Target, a DUF4783 domain-containing protein from Pseudomonas: MNKILLVIGMLFSLCATGSEQYDGIPDKFMGLVEKGDHISAVDLIFGGAKGPEKIDAETKFVKEQLLGVLGNFGKYYFHEKISEEKVGSRYARLTYIIGYKEKPLFISFVLYKNEKTWRVRSYTTNSNYKALVKSNNETL

Starting binder, a 116-residue nanobody (VHH): QVQLQESGGGLVQAGGSLRLSCAASGNISGINSYGWYRQAPGKEREFVAGIIGSKTAYADSVKGRFTISRDNAKNTVYLQMNSLKPEDTAVYYCAAYDNVLGVNYWGQGTQVTVSS

The two are predicted to dock like this:
């Protein structure tokens, strides 16, 4: 009786622990893209709920660029983490495939942990995986 | 792929003007936005101006002095730089963004030097 409950509890804990890596940033982003909430997904990358209300012109411009990509690819079908490159315990590059009807979008996040929290330091997109990998090797 | 060719850099006195050009060639059908960035010696690259469709954006340090524009027939983007200051001295880079492929392209840069 208690044996089944312990196994379920342990499996749930492992799944929760896995989904909370990097403060859950990649999983939250993908969940928002799945819902079609591209504005919130993009805001997550730029920390849109944090700090002063002033948004510099670059942030606005880059947000509009990424919104355009996500909107242009259409309806989400699936996503998958395809690689994870760690540099010590506070820096990582995670690469995902996002599947759409006609083509995939590959996105890489560079994540950095300061004292307590993870943040997106940069991202890269491409619909061509080989080109994304080449770009990642030039910027990590 | 896409090639970006900047031109129009050079030496100019403070208060003067320059016009930068960036010609895009290659597989450009997916390009929907352009930007100008600059990098001064010992500093990080910073955003100067951008254009997506008819919408423009400018860094505060150049607003009112610089104008970005595009000529779709020539596949060229321009940066008109007026009232130049010594602090505008930098290498200026053109960037293009393809929202069909989800990728950025960069030019080689052009030097702008503003003497006092």
């Amino acid at each position: 009786m208690n044996k089944i409950l312990l196994v379920i509890g342990m499996l749930f804990s492992l799944c929760a622990t896995g989904s909370e890596q990097y403060d859950g940033i990649p999983d939250k982003f993908m969940g928002l893209v799945e819902k079609g909430d591209h504005i919130s997904a993009v805001d997550l990358i730029f920390g849109g709920a944090k700090g002063p209300e002033k948004i510099d012109a670059e942030t606005k411009f880059v947000k509009e660029q990424l919104l355009g990509v996500l909107g242009n690819f259409g309806k989400y079908y699936f996503h998958e983490k395809i690689s994870e490159e760690k540099v010590g315990s506070r820096y990582a590059r995670l690469t995902y495939i996002i599947g759409y009807k006609e083509k995939p979008l590959f996105i890489s996040f560079v994540l950095y942990k300061n004292e307590k929290t993870w943040r997106v330091r940069s991202y890269t997109t491409n619909s061509n995986y080989k080109a994304l990998v080449k770009s990642n090797n030039e910027t990590l | 792929q896409v090639q970006l060719q900047e031109s129009g850099g050079g030496l100019v006195q403070a208060g003067g003007s320059l016009r930068l050009s960036c010609a895009a060639s290659g597989n450009i059908s997916g390009i929907n936005s352009y930007g100008w960035y600059r990098q001064a010696p010992g500093k990080e690259r910073e955003f100067v101006a951008g254009i997506i469709g008819s919408k423009t954006a400018y860094a505060d340090s150049v607003k009112g002095r610089f104008t970005i524009s595009r000529d779709n027939a020539k596949n060229t983007v321009y940066l008109q730089m007026n009232s130049l200051k010594p602090e505008d001295t930098a290498v200026y880079y053109c960037a293009a963004y393809d929202n069909v492929l989800g990728v950025n392209y960069w030019g080689q840069g052009t030097q702008v030097t503003v003497s006092s």

The site combined a helical surface of the target, from A57 to F73, with strand and loop residues K103, L105 and T125 to S127. Binder S33, F47 and I52 gathered around target F61, and binder K55 paired with target E64. CDR3 lay across target Q65 and V69 and hydrogen-bonded through its backbone to T125, N126 and S127. Numbering is sequential along each chain, not by an antibody scheme. All structures and binding effects here were computed, not measured.

G50S/Y97M probably impaired binding severely. Binder G50 had grazed target F61, while Y97 had rested on target Q65 and V69 and hydrogen-bonded to T125. Methionine lacks the ring and hydroxyl, but the mutant had no reliable pose to show which substitution mattered. The starting sequence remained the working design.

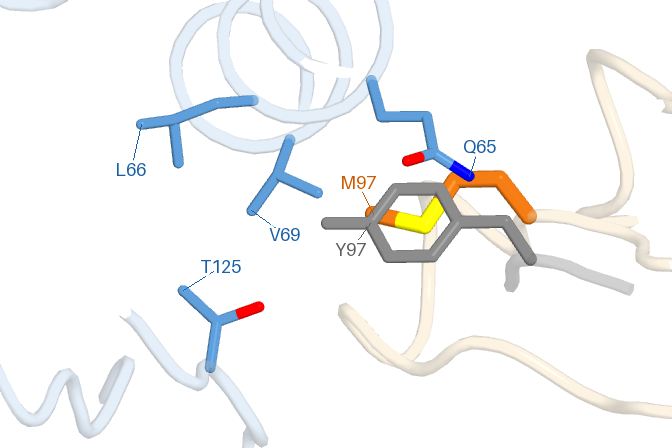
Binder Y97M near target Q65, V69 and T125, with the old side chain gray, the new one orange and target residues blue. These views use one predicted model apiece and draw its polar contacts as dashes; only those that persist from model to model count as bonds in the text.

The predicted verdict on Y34F/G50S/Y97I/G102H was much worse binding, and the mutant could not be placed with confidence. Binder Y34, like G50, had only brushed target F61. Besides the loss of the Y97 ring, histidine may have crowded the spot where G102 had hydrogen-bonded to target T125 and N126.

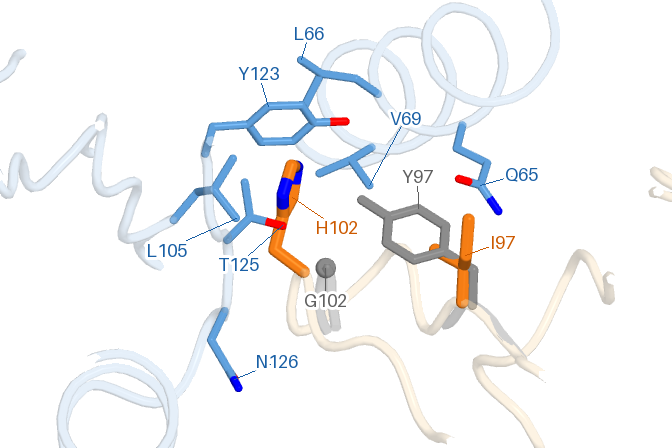
Binder G102H and Y97I with target Q65, V69, T125 and N126.

In predicted binding, the S33Y/Y34E/Y97K/V103P mutant was impaired. Binder S33 had hydrogen-bonded to target Q65, and V103 had leaned on target N126. The new contacts were uncertain, but two charges and a bulky ring near target F61 and V69 may have fitted poorly.

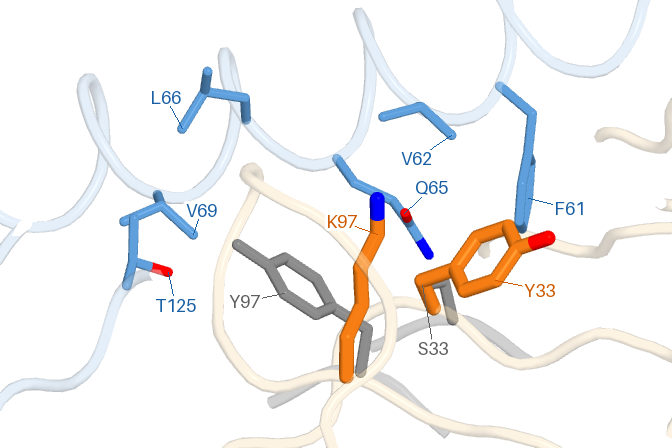
Binder S33Y and Y97K with target F61, Q65 and V69.

G50M/G102L was expected to weaken binding greatly. Long side chains replaced two glycines, one beside target F61 and one against target T125 and N126. Either could have held the surfaces apart, though no dependable pose emerged.

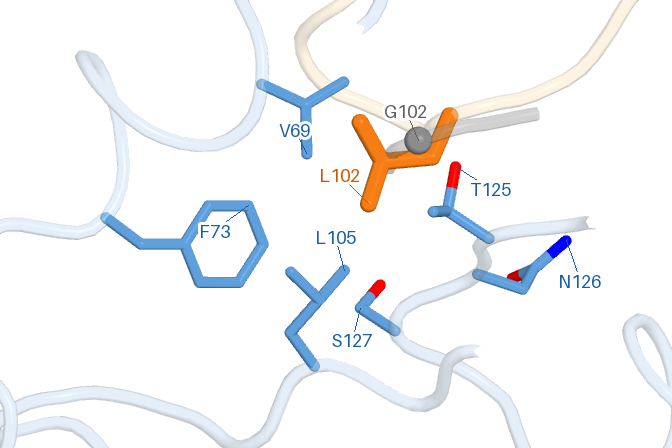
Binder G102L with target V69, F73, T125 and N126.

Our calculations indicated that G50A/G102V strongly disfavored complex formation. Smaller side chains at the same two positions still left the pose unresolved, suggesting that at least one had little room or needed glycine's backbone freedom.

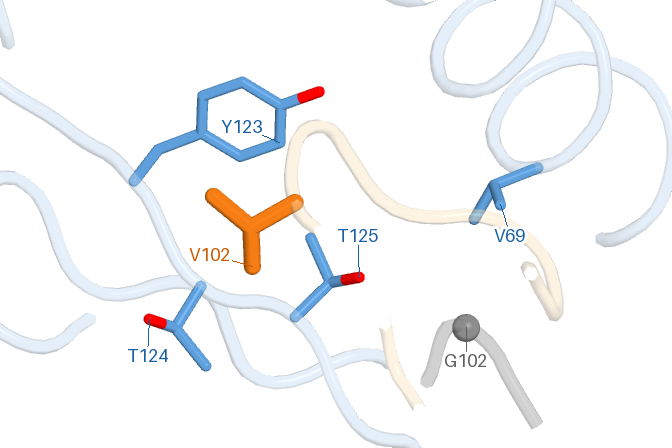
Binder G102V with target V69, Y123 and T125.

G50A/A57R/G102A probably cost a great deal of binding. Each glycine gained only a methyl group, while binder A57, previously in slight contact with the target's own A57, became long and positively charged. Without a trustworthy pose, the contacts offered no explanation.

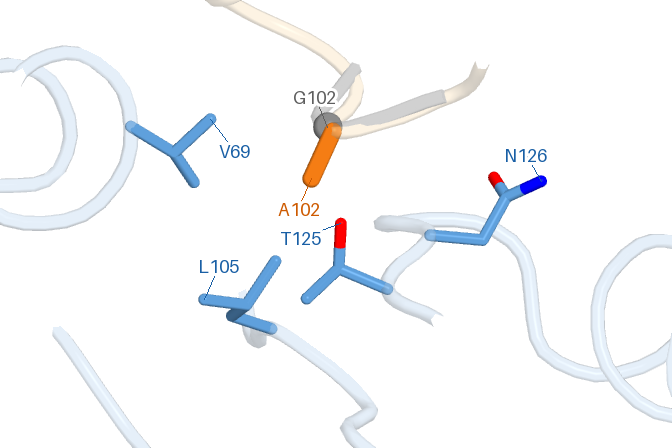
Binder G102A with target V69, L105, T125 and N126.

For G50W/I51A/G102N, the computed verdict was far worse binding. Binder G50 and I51 had both skimmed target F61, and tryptophan was plausibly too large for that spot. The model did not establish whether N102 could keep glycine's backbone bonds to the target strand.

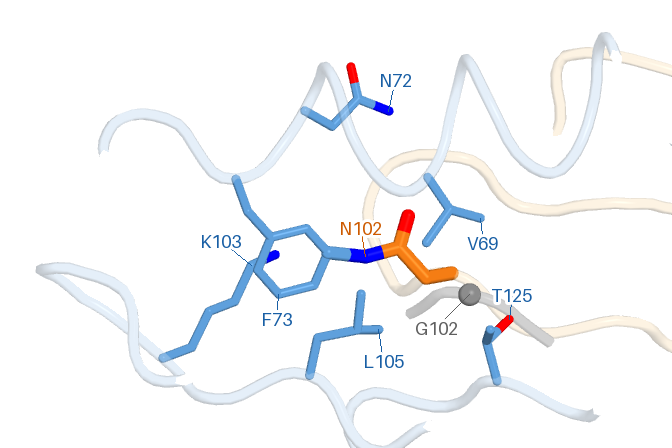
Binder G102N with target V69, F73, L105 and T125.

Binding of the Y34W/I51L/Y97P mutant was predicted to be impaired, and its placement was unclear. The first two substitutions altered marginal contacts with target F61. Proline removed the tyrosine that had spanned target Q65, V69 and T125, and may also have bent the base of CDR3.

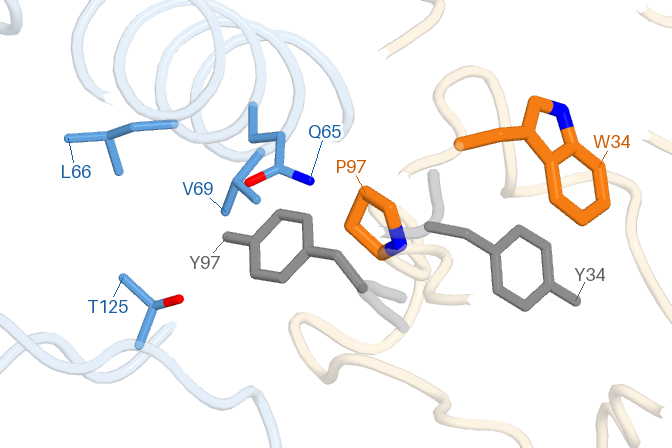
Binder Y97P and Y34W with target Q65, V69 and T125.

G50S/Y97R/L101I sharply reduced modelled binding and gave no credible pose. Binder L101 had held target S127 backbone to backbone, which isoleucine could in principle also do. The likelier causes were the serine beside target F61 or the charge brought toward hydrophobic target V69.

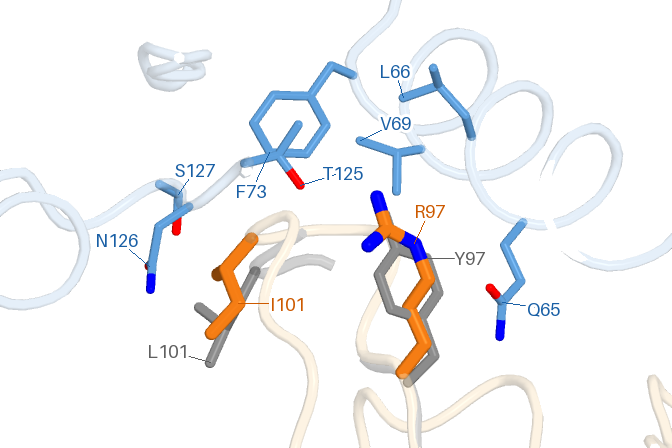
Binder Y97R and L101I with target Q65, V69, T125 and S127.

The calculations indicated that G50V/A59Y/G102L heavily disfavored the complex. Binder A59 had only just reached target A57, and all three substitutions added bulk close to the target. Crowding was a reasonable inference, although the new geometry was undetermined.

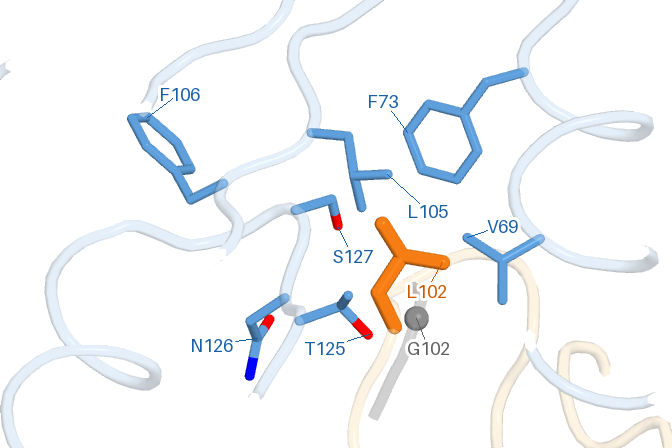
Binder G102L with target V69, F73, L105 and T125.

S33Y/Y97N/N99G/V103I probably impaired binding. It replaced the binder serine bonded to target Q65 and shortened both residues that had covered target V69, Y97 and N99. No firm pose was found, but thinner packing over the helix may have contributed. The working design was still the starting sequence.

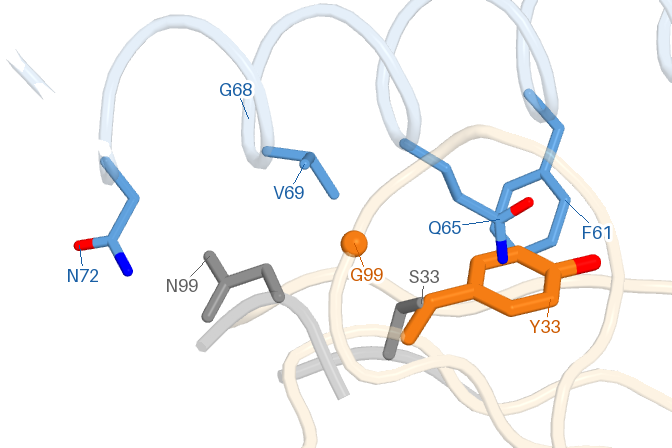
Binder N99G and S33Y with target F61, Q65, V69 and N72.

The predicted verdict on A57I/V100D was improved binding. Where binder A57 had hardly reached the target, isoleucine lay against target A57, K60, F61 and E64. Binder V100 had met target K103 through a backbone hydrogen bond, whereas aspartate formed a salt bridge with it. Fuller packing, charge pairing or both could explain the gain.

Elsewhere, binder I52 picked up target Q65, but Y97 lost contact with target V69, and the backbone bonds from N99 to target N72 and from G102 to target N126 disappeared. Both substitutions entered the working design.

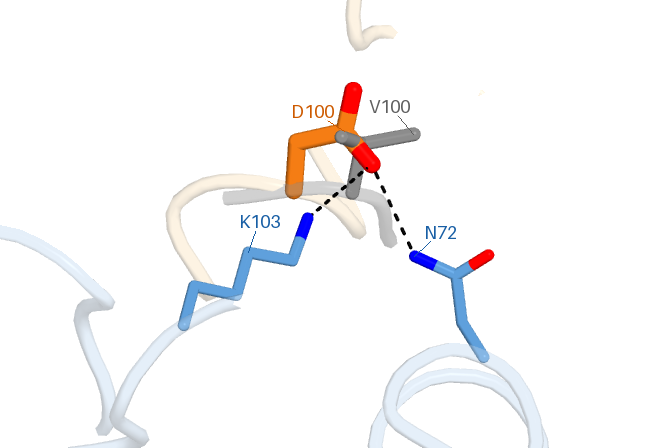
Binder V100D with target N72 and K103.

In computed binding, the N99L/G102A/N104D mutant improved on that design. Binder N99 had contacted target V69, and leucine extended this to Q65 and G68. Binder G102 by then only brushed target T125 and N126, whereas alanine nestled against both and against V69 and F73. Binder D104 reached target M1, where asparagine had made no lasting contact, and D100 and L101 gained backbone hydrogen bonds to target K103 and S127, respectively.

Better coverage of the nonpolar patch around target V69 was a plausible reason, though no substitution was tested alone. The result also suggested that the earlier G50A/A57R/G102A mutant had suffered from its other substitutions. N99L/G102A/N104D was carried forward.

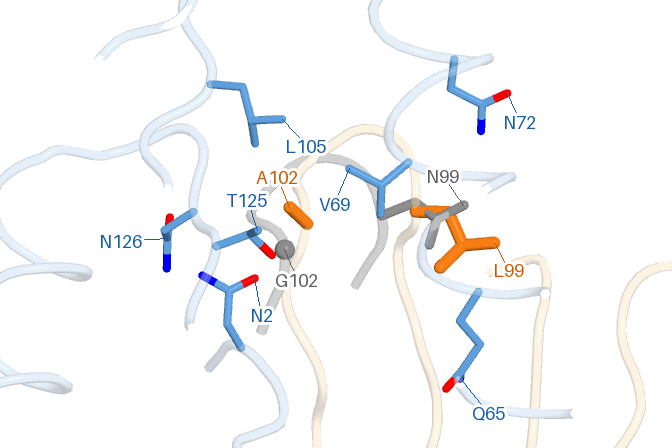
Binder G102A and N99L with target Q65, V69, T125 and N126.

I28T/K55R/I57F/V103Q was expected to strengthen binding further. Binder position 28 made no steady contact before or after, and R55 kept lysine's salt bridge to target E64. Binder F57 covered target K60, F61 and E64, giving up target A57 but placing a ring beside an aromatic neighbor. Binder Q103 turned valine's faint contact with target N126 into packing and a hydrogen bond, as suits two amides. Binder L99 also gained packing and a backbone bond to target N72. The contributions could not be separated, and all four substitutions joined the working design.

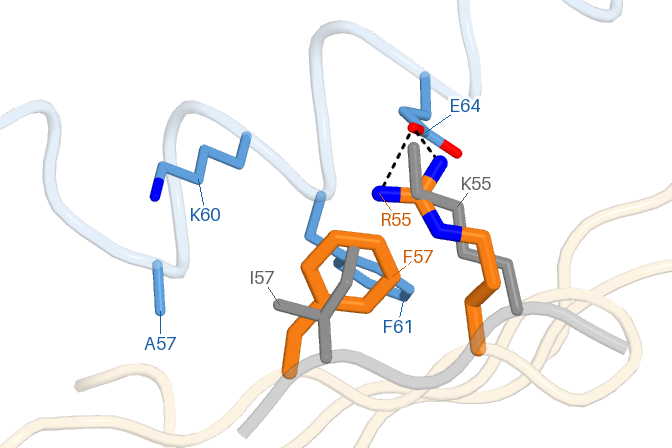
Binder I57F and K55R with target K60, F61 and E64.

Our calculations indicated that G50K/R55P/F57Y/L99M strongly disfavored binding relative to the updated working design, with no reliable pose. Proline removed the charge paired with target E64, and lysine put a long side chain beside target F61. The substitutions at binder F57 and L99, both on the target's helical surface, were chemically milder.

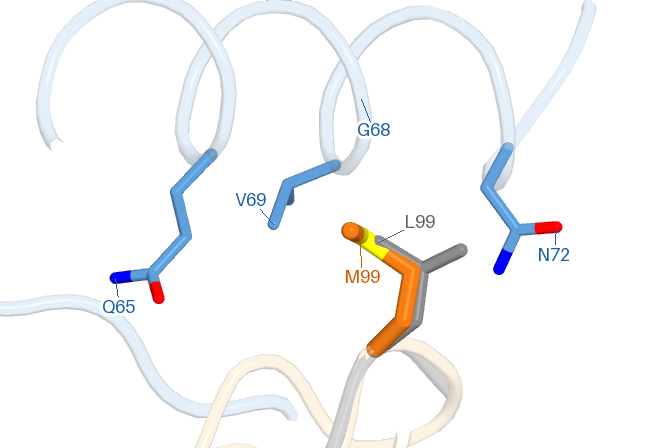
Binder L99M with target Q65, G68, V69 and N72.

G50F/I52H probably impaired binding severely. Binder I52 had sat against target F61 and E64, and histidine offered a more polar surface, while phenylalanine may have overfilled the space at position 50. The modelled complex was too uncertain to distinguish these effects.

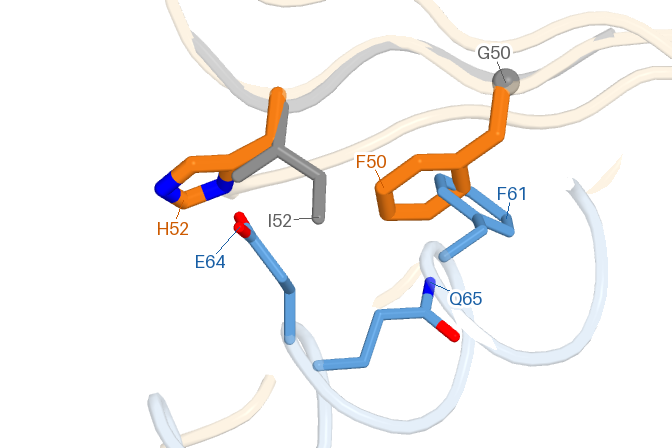
Binder I52H and G50F with target F61, E64 and Q65.

For G50S/L101S, the predicted verdict was much worse binding, again without a settled pose. Binder L101 had made backbone hydrogen bonds to target S127, which serine could in principle retain. Suspicion therefore fell on the loss of G50, although leucine might also have helped shape CDR3.

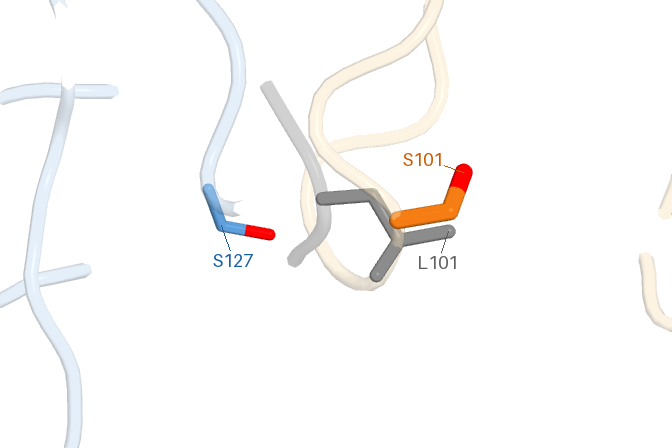
Binder L101S with target S127.

The best design overall carried I28T/K55R/A57F/N99L/V100D/G102A/V103Q/N104D. It had a confidently modelled interface and was predicted to bind far better than the start.

Final sequence: QVQLQESGGGLVQAGGSLRLSCAASGNTSGINSYGWYRQAPGKEREFVAGIIGSRTFYADSVKGRFTISRDNAKNTVYLQMNSLKPEDTAVYYCAAYDLDLAQDYWGQGTQVTVSS

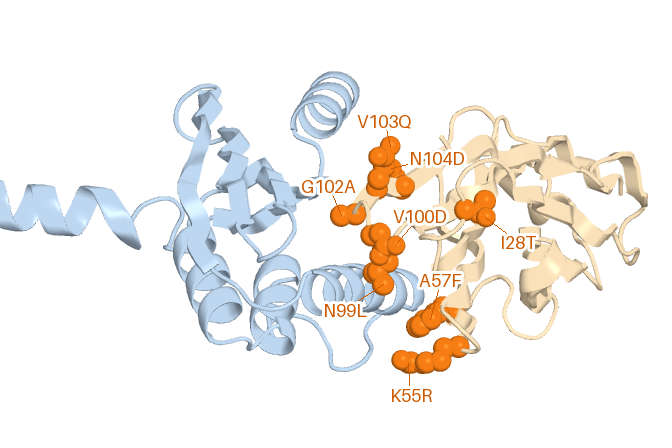
The final complex, with the target pale blue, the binder pale orange and side chains that differ from the start as orange spheres.

The predictions favored a hydrophobic cluster around target F61, supplied by binder F47, I52, F57 and Y97. Polar partners flanked it: a small hydrogen-bonding residue at binder 33 for target Q65, and a positive side chain at 55 for target E64. In CDR3, they favored leucine at 99 over target G68, V69 and N72, a compact alanine at 102 among target V69, F73, T125 and N126, and glutamine at 103 for target N126. The backbone at binder 101 and 102 secured target S127 and T125. Aspartate suited binder 100, although in the final model it hydrogen-bonded to target N72 and made a backbone bond to K103, without the earlier salt bridge.

The predictions argued most against replacing binder G50. Despite its slight contact with target F61, every mutant that changed it fared far worse, even with alanine or serine. Every mutant lacking Y97 also lost ground. Neither position was changed alone, so both cautions were inferences. Side chains larger than alanine at 102 appeared only alongside G50 substitutions, leaving their own effect unknown. The best-supported course was to keep G50 and Y97 and add packing and polar pairing around them.